Interviewer: Which surface of the target does the nanobody cover? The target is ribonuclease P protein component 4 from a Candidatus Methanomethylophilaceae archaeon.

Target sequence: MSKRSSYKRKAEKVSKIAEERIGILTELAVVALRSGKKDRAARYVDISLRICRKTKVKMPKDFPFCKECLMPLIPGYNERVRVCREKVICTCDNCGNIKRIPYIREKRT

Starting nanobody: QVQLVESGGGLVQPGGSLRLSCAASGFTFDDYFVNWYRQVPGQGLEWVTSIYSSGFANYADSVKGRFTVSRDNPKSTVSLQMNSLKPEDTGVYYCMAKESYDYGEKHWGQGTQVTVSS

Predicted structure:
């Protein structure tokens, strides 16, 4: 087995373990948020981000969170979403952070 | 062609049940965060439930214990089982699927009407 192939397999094992840990932590973050334990929710997200930096694994694409306060975000629950002509405006209810996203009009067929 | 289609709405008596379906065509739900919202005329959208790609779900307090959301990623469908329906549950139900919080496409259905009336 080449040195390059061995390194690739070790990196894949680390990534799988990290993804499993992050999955658990992000679920715990949502549970903590829904239980009113906001500090704990943010802590779980913070730990997940530290794992991502250490292992080069990315946060789950389907786990929205506030980049400022690290609160898990559920649109319509703890994140206000408004549509203004050409933009979607998202506001984190925990810290007030505002994100403005260009709006592509829903359609079709 | 990319589409997201809700179905299963209808008229039901208080205490009855309905099962809504949200089906994707032209894309898959594998990495999508899927949400259900409802809208009563004259009011804004109300968040009902969310389900992550893992199957982990959470619910608005007003529906917890009565509604169950589930997903079948291979079939690209999400279902919302609504039990013990109340007149307050009346509205147009929308599903929304989002691949990435920051830059992913959002897909909305056209909605399905649920009416709970005695």
């Amino acid at each position: 087995m080449s040195k390059r192939s061995s390194y690739k397999r070790k990196a894949e094992k680390v990534s799988k373990i990290a993804e499993e840990r992050i999955g658990i932590l992000t679920e715990l973050a949502v549970v903590a948020l829904r239980s009113g334990k906001k500090d704990r929710a943010a802590r779980y997200v913070d730990i997940s981000l530290r794992i991502c930096r250490k292992t080069k694994v990315k946060m789950p694409k389907d786990f929205p969170f506030c980049k400022e306060c690290l609160m898990p975000l559920i649109p319509g629950y703890n994140e206000r979403v408004r549509v203004c002509r050409e933009k979607v405006i998202c506001t984190c209810d925990n810290c007030g952070n505002i994100k403005r996203i260009p709006y592509i009009r829903e359609k079709r067929t | 062609q990319v589409q997201l289609v809700e179905s299963g709405g209808g008229l039901v008596q208080p205490g009855g049940s309905l099962r809504l379906s949200c089906a994707a065509s032209g894309f898959t739900f594998d990495d999508y965060f899927v949400n259900w919202y409802r809208q009563v005329p004259g009011q804004g959208l109300e968040w009902v439930t969310s389900i992550y790609s893992s199957g982990f779900a959470n619910y608005a307090d007003s529906v917890k214990g009565r509604f169950t959301v589930s997903r079948d990623n291979p079939k690209s469908t999400v279902s919302l089982q609504m039990n013990s329906l109340k007149p307050e549950d009346t509205g147009v139900y929308y599903c929304m699927a989002k691949e990435s919080y920051d830059y992913g496409e959002k897909h909305w259905g056209q909605g399905t009407q649920v009416t709970v009336s005695s």

Designer: The site spans a helix face, neighbouring loops and parts of strands, mixing hydrophobic and charged side chains. All structures and binding outcomes here are computational estimates, and none has been measured. Numbering runs sequentially along each chain, without an antibody scheme.

Interviewer: The first step changes the nanobody's CDR1 and CDR3 with p.Phe33Leu/p.Glu99Lys. What do the old residues touch?

Designer: That is unknown, since the starting design has no reliable placement. The pair is predicted to improve binding greatly and becomes the incumbent, the design to beat. Leu33 rests against target Asp62 and Pro64, while Lys99 grazes target Lys61. Leucine may fit this loop better, but either substitution could be responsible.

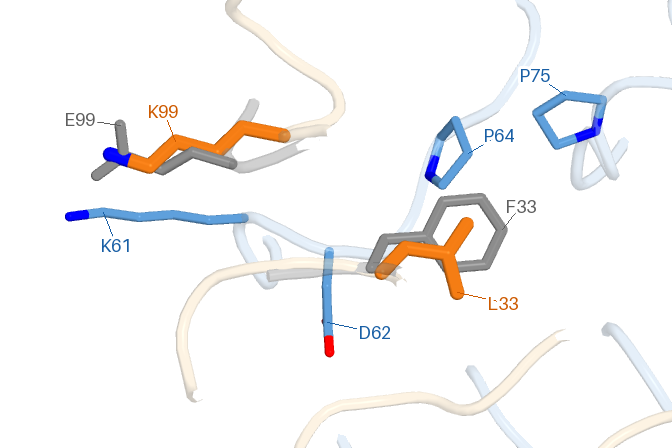
Close-up of p.Phe33Leu/p.Glu99Lys, with old side chains gray, new ones orange, and target Lys61, Asp62, Pro64 and Pro75 blue. Only one of the repeated predictions is pictured each time, with dashes for its possible hydrogen bonds; the text follows the consensus of the predictions, so the two can differ.

Interviewer: What about p.Leu33Glu/p.Lys98Arg, which also changes a CDR3 residue lying against target Pro75?

Designer: The modelled interface deteriorates sharply, leaving no dependable pose. Glutamate would bring negative charge beside target Asp62, though the arginine may contribute.

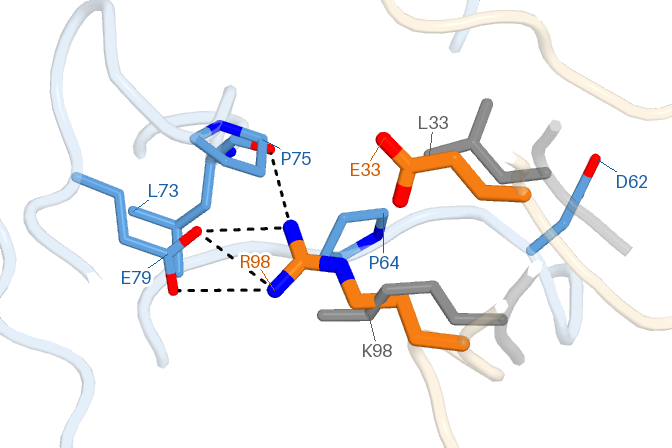
p.Leu33Glu/p.Lys98Arg near target Asp62, Pro64 and Pro75.

Interviewer: Binder Asn35 brushes target Pro75, and Phe56 in CDR2 covers target Glu27, Val30 and Val31. How does p.Asn35Leu/p.Phe56Asn fare?

Designer: It is a far poorer predicted binder, with no settled position. A small polar amide probably cannot cover those helix valines as the ring does.

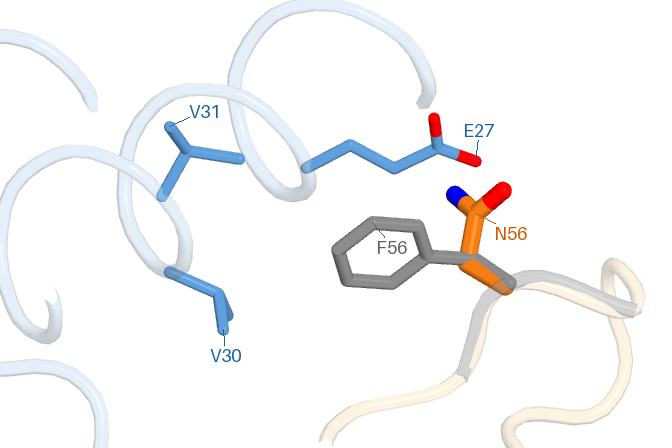
p.Phe56Asn beside target Glu27, Val30 and Val31.

Interviewer: In CDR2, Tyr52 leans on target Asp62 and Phe63, and Asn58 hydrogen-bonds to target Arg34. And p.Tyr52Phe/p.Asn58Met?

Designer: It is predicted to be highly damaging, and the docking becomes uncertain. Both substitutions remove polar groups, and methionine probably cannot replace the bond to Arg34.

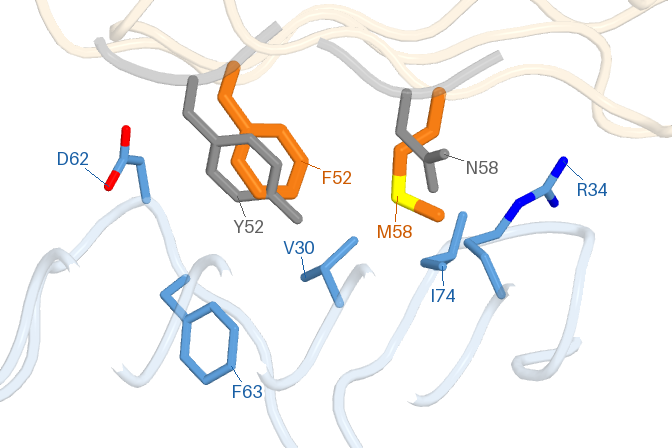
p.Tyr52Phe/p.Asn58Met near target Arg34, Asp62 and Phe63.

Interviewer: Ser100 in CDR3 bonds backbone to backbone with target Lys61 and nestles against target Phe63 and Pro64. What does p.Leu33His/p.Ser100Glu do, changing both residues beside that proline?

Designer: It is predicted to impair binding severely, and no clear pose emerges. Bulkier, polar side chains may crowd this close approach.

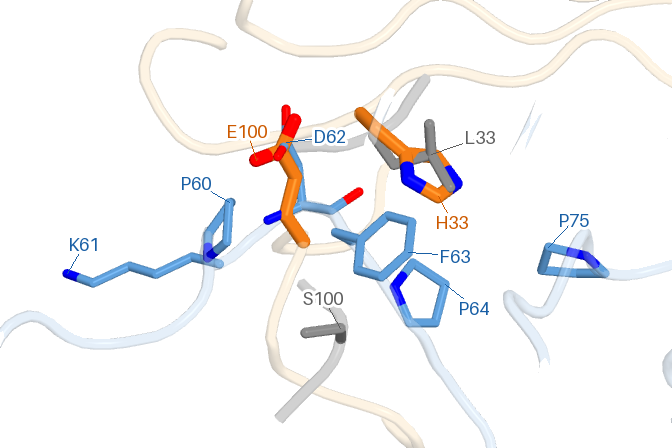
p.Leu33His/p.Ser100Glu along the target's Pro60 to Pro64 stretch.

Interviewer: Then p.Phe56Tyr/p.Tyr101Arg alters the ring on the helix and a CDR3 residue skimming target Lys61.

Designer: The modelled interface deteriorates greatly and loses its defined placement. The hydroxyl may fit poorly by the valines, or Lys61 may repel the arginine.

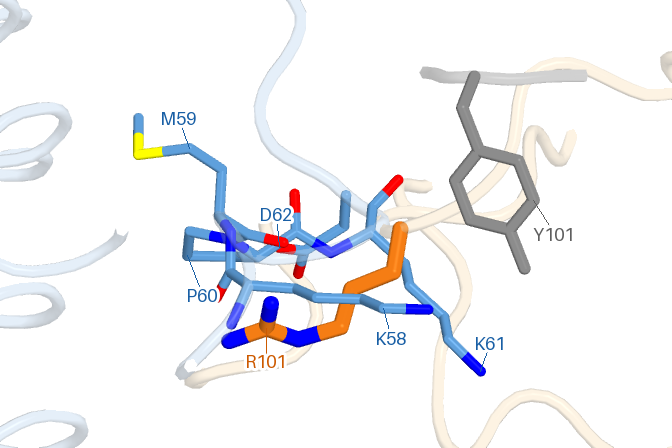
p.Tyr101Arg near target Lys58, Lys61 and Asp62.

Interviewer: Binder Tyr32 just reaches target Asp62, and Tyr103 lies on target Cys90 and Ile101. What follows from p.Tyr32Thr/p.Tyr103Leu?

Designer: A poorer predicted binder. Thr32 keeps the faint contact, but Leu103 finds no lasting partner, although binder Glu105 now meets target Ile104. Lost packing on the strands may contribute.

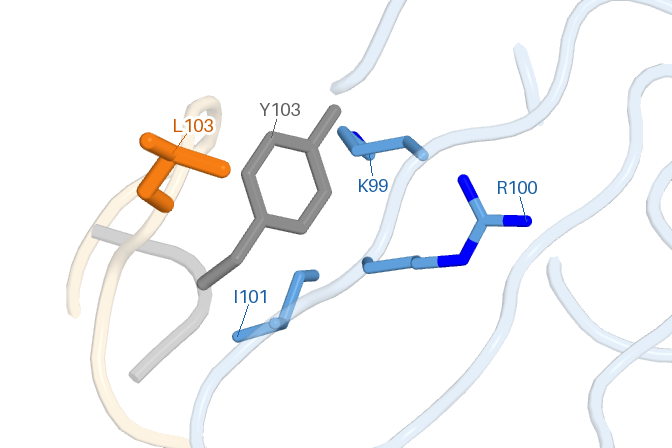
p.Tyr103Leu near target Lys99, Arg100 and Ile101.

Interviewer: And p.Tyr101Ser alone, replacing the ring that skims target Lys61?

Designer: It is predicted to be tolerated, with no real change, so the incumbent stays. Serine makes no consistent contact, suggesting that the ring adds little.

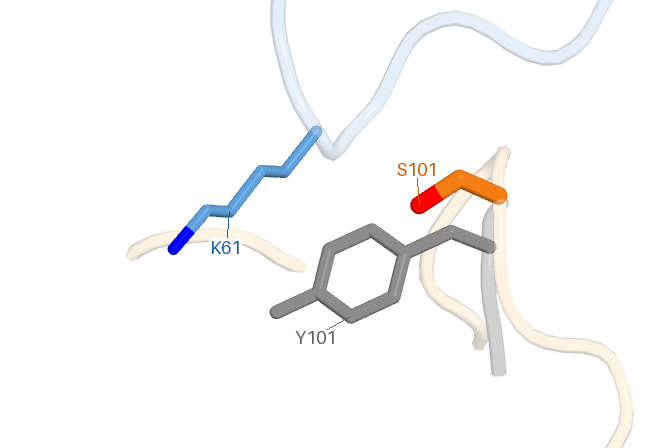
p.Tyr101Ser near target Lys61.

Interviewer: Binder Ser54 hydrogen-bonds to target Glu27. What if it changes along with the tyrosine on the strands, in p.Ser54Arg/p.Tyr103Glu?

Designer: The modelled interface holds about level, and neither is kept. Arg54 forms salt bridges with target Glu20 and Glu27 and touches target Gly23, while binder Asn58 gains contact with target Val30. Glu103 only grazes target Ile101, so gains and losses may cancel.

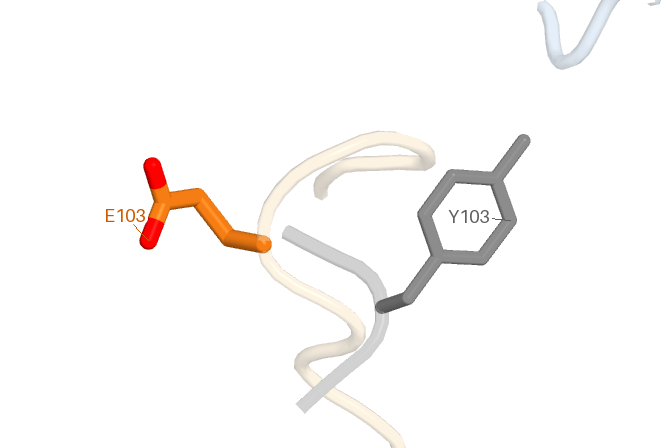
Close-up of p.Tyr103Glu, with no target residue near enough to be drawn.

Interviewer: How about p.Ser100Tyr, at the backbone bond to target Lys61?

Designer: This is predicted to be very damaging, with no credible pose remaining. A ring probably lacks room where the two backbones meet.

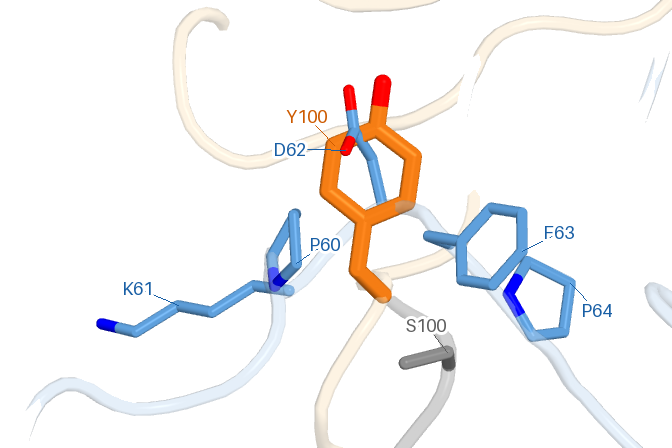
p.Ser100Tyr beside target Lys61, Phe63 and Pro64.

Interviewer: With p.Ser54Asn/p.Phe56His, both of these contacts with target Glu27 change. What happens?

Designer: The result is a much poorer predicted binder that cannot be placed reliably. Histidine keeps a ring but may be too polar for the valines; the asparagine's share is unknown.

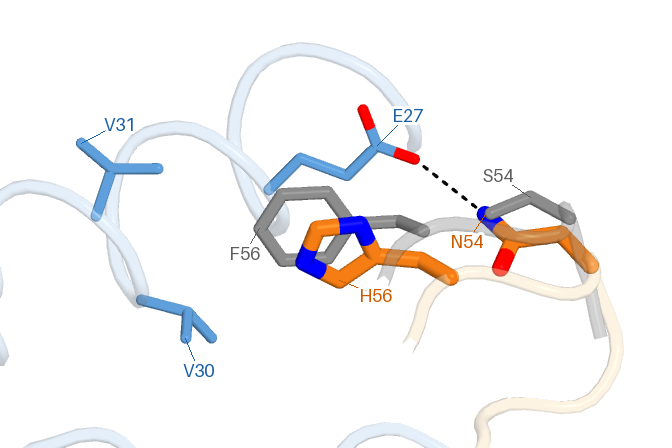
p.Ser54Asn/p.Phe56His beside target Glu27, Val30 and Val31.

Interviewer: And p.Tyr52Gly/p.Tyr101His, replacing the tyrosines at target Asp62 and Phe63 and at target Lys61?

Designer: It is predicted to impair binding, and the nanobody sits differently. Gly52 brushes target Glu20, while His101 meets target Glu19 and makes a backbone bond with Lys61. Losing the Tyr52 ring may permit the shift.

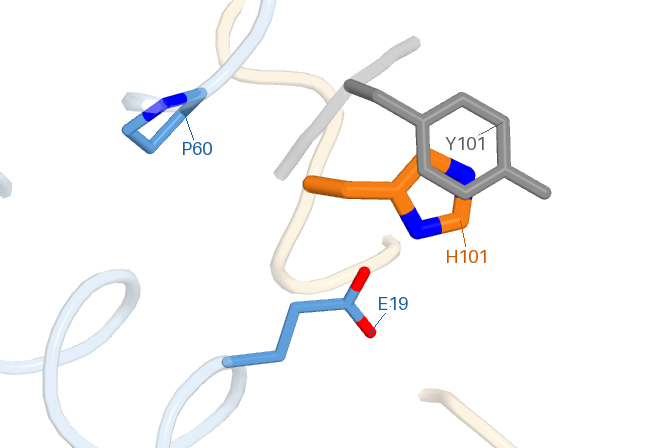
p.Tyr101His near target Glu19 and Pro60.

Interviewer: What of p.Ser100Ile, at the serine tucked against target Phe63 and Pro64?

Designer: The modelled interface deteriorates drastically, without a trustworthy pose. Glutamate, tyrosine and isoleucine differ in chemistry but are all larger than serine, which points to limited space.

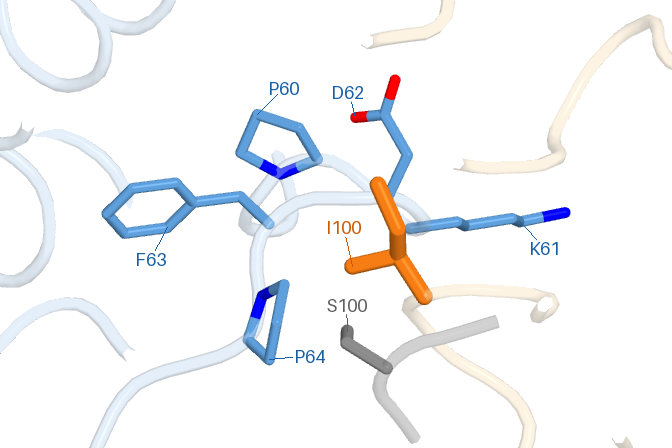
p.Ser100Ile beside target Lys61, Phe63 and Pro64.

Interviewer: Both residues changed in p.Leu33Phe/p.Tyr52Lys rest on target Asp62. Does that pair help or hurt?

Designer: It is predicted to impair binding heavily, leaving the placement unresolved. Lysine might pair with Asp62 but gives up aromatic packing, and Phe33 restores a residue from the unplaced starting design.

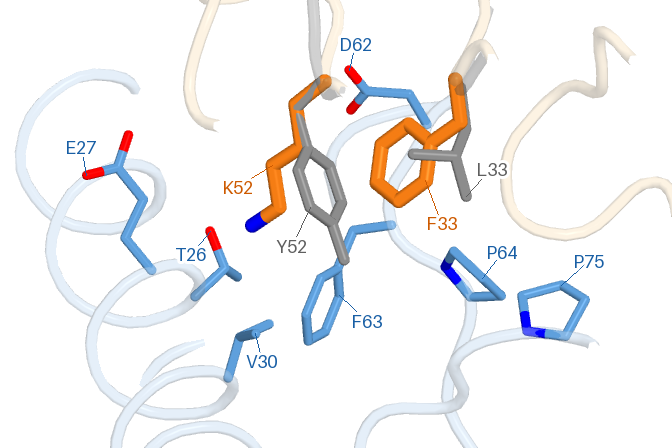
p.Leu33Phe/p.Tyr52Lys near target Asp62, Phe63 and Pro64.

Interviewer: Binder Gly104 lightly touches target Ile104. How does p.Phe56Trp/p.Gly104Lys do, with the helix contact changing too?

Designer: It is a far poorer predicted binder, with no convincing pose. Tryptophan may be too large, or CDR3 may need glycine's flexibility.

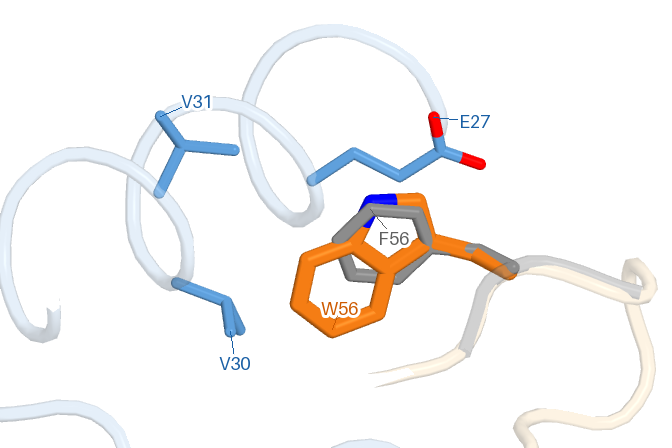
p.Phe56Trp beside target Glu27, Val30 and Val31.

Interviewer: And p.Tyr32His/p.Leu33His, at the neighbouring CDR1 residues touching target Asp62?

Designer: The pair is predicted to be strongly damaging, and the pose is again uncertain. Every replacement of Leu33 goes this way, suggesting a preference for its shape, though each comes with another substitution.

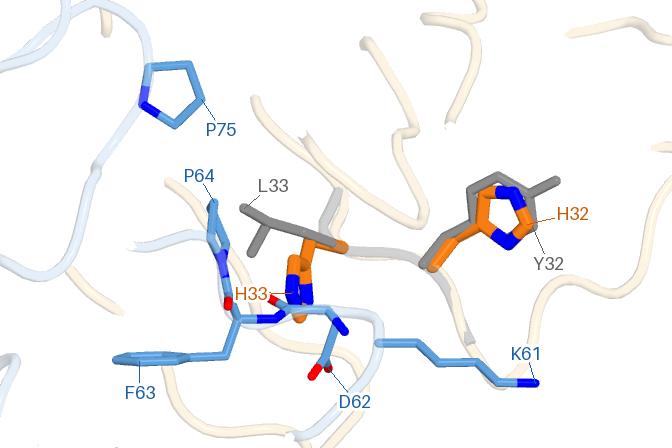
p.Tyr32His/p.Leu33His near target Asp62, Phe63 and Pro64.

Interviewer: What does p.Tyr101Asp do to the position skimming target Lys61?

Designer: The modelled interface improves greatly, and this becomes the incumbent. Asp101 only brushes target Lys99, which hardly explains the gain. Since serine makes no difference, negative charge near the target's lysines is a likelier cause than removing the ring.

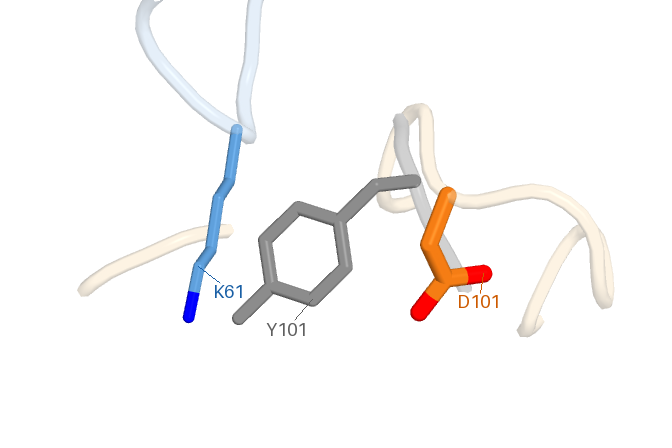
p.Tyr101Asp near target Lys61.

Interviewer: And p.Phe56Asp, at the ring covering target Glu27, Val30 and Val31?

Designer: It is predicted to impair binding greatly, and no firm pose survives. Aspartate sacrifices hydrophobic cover and may repel Glu27. With asparagine, histidine, tyrosine and tryptophan also faring poorly in pairs, both size and nonpolar character seem to matter.

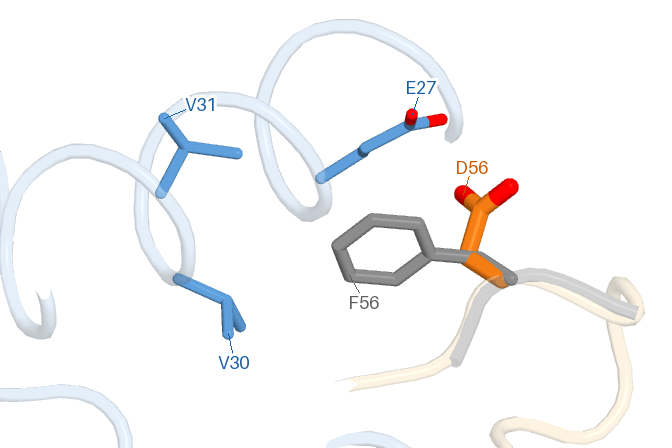
p.Phe56Asp beside target Glu27, Val30 and Val31.

Interviewer: Gly26 in CDR1 has no regular target contact, while binder Lys98 lies against target Pro75. What about p.Gly26Asp/p.Lys98Ile?

Designer: It is predicted to be advantageous, and both are kept. Asp26 still has no partner, and Ile98 lightly touches target Lys61, Asp62 and Pro75. These contacts explain little, but both substitutions make the binder less positive, which may suit a basic target.

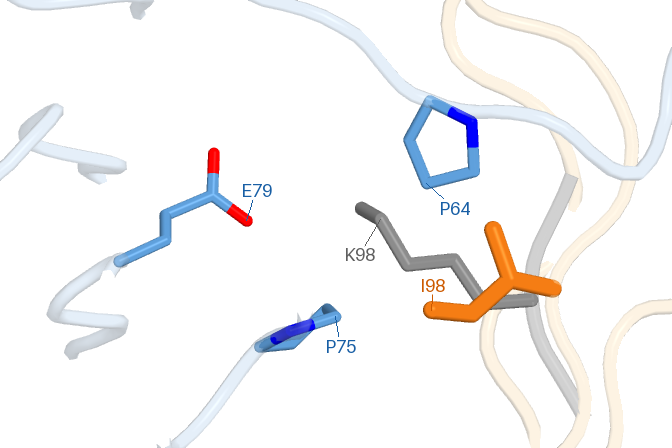
p.Lys98Ile near target Pro64, Pro75 and Glu79.

Interviewer: Which design is best overall?

Designer: This one, carrying p.Gly26Asp/p.Phe33Leu/p.Lys98Ile/p.Glu99Lys/p.Tyr101Asp. It is a far better predicted binder than the start, with a confidently modelled interface.

Final sequence: QVQLVESGGGLVQPGGSLRLSCAASDFTFDDYLVNWYRQVPGQGLEWVTSIYSSGFANYADSVKGRFTVSRDNPKSTVSLQMNSLKPEDTGVYYCMAIKSDDYGEKHWGQGTQVTVSS

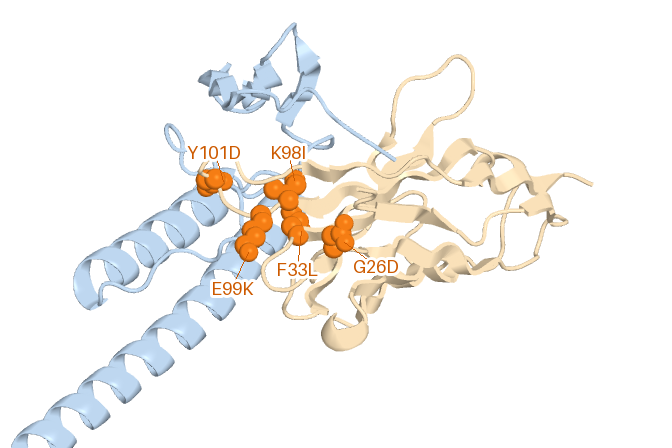
The whole final complex, with the target pale blue, the binder pale orange, and side chains differing from the start as orange spheres.

Interviewer: So what does this target want from a binder?

Designer: The predictions favor phenylalanine at binder position 56 over the helix valines, and a small residue at 100, where the backbones meet. They also favor aspartate at 101, which in the final model forms a salt bridge with target Lys67. On evidence from paired substitutions, they favor Leu33 and Tyr52 against the target's Asp62 to Pro64 loop, and Asn58 bonding to target Arg34.

In that model, binder Trp47, Tyr59 and Asp61 also engage Arg34, Tyr37 bonds to the backbone of target Pro75, and Ser53 bonds to target Asp62, though none is varied. Binder Lys99 lies near the like charge of target Lys61, so its own value is uncertain.

Above all, the predictions argue against bulk at 100 and against polar or charged replacements at 56, and more tentatively against rings or acids at 33.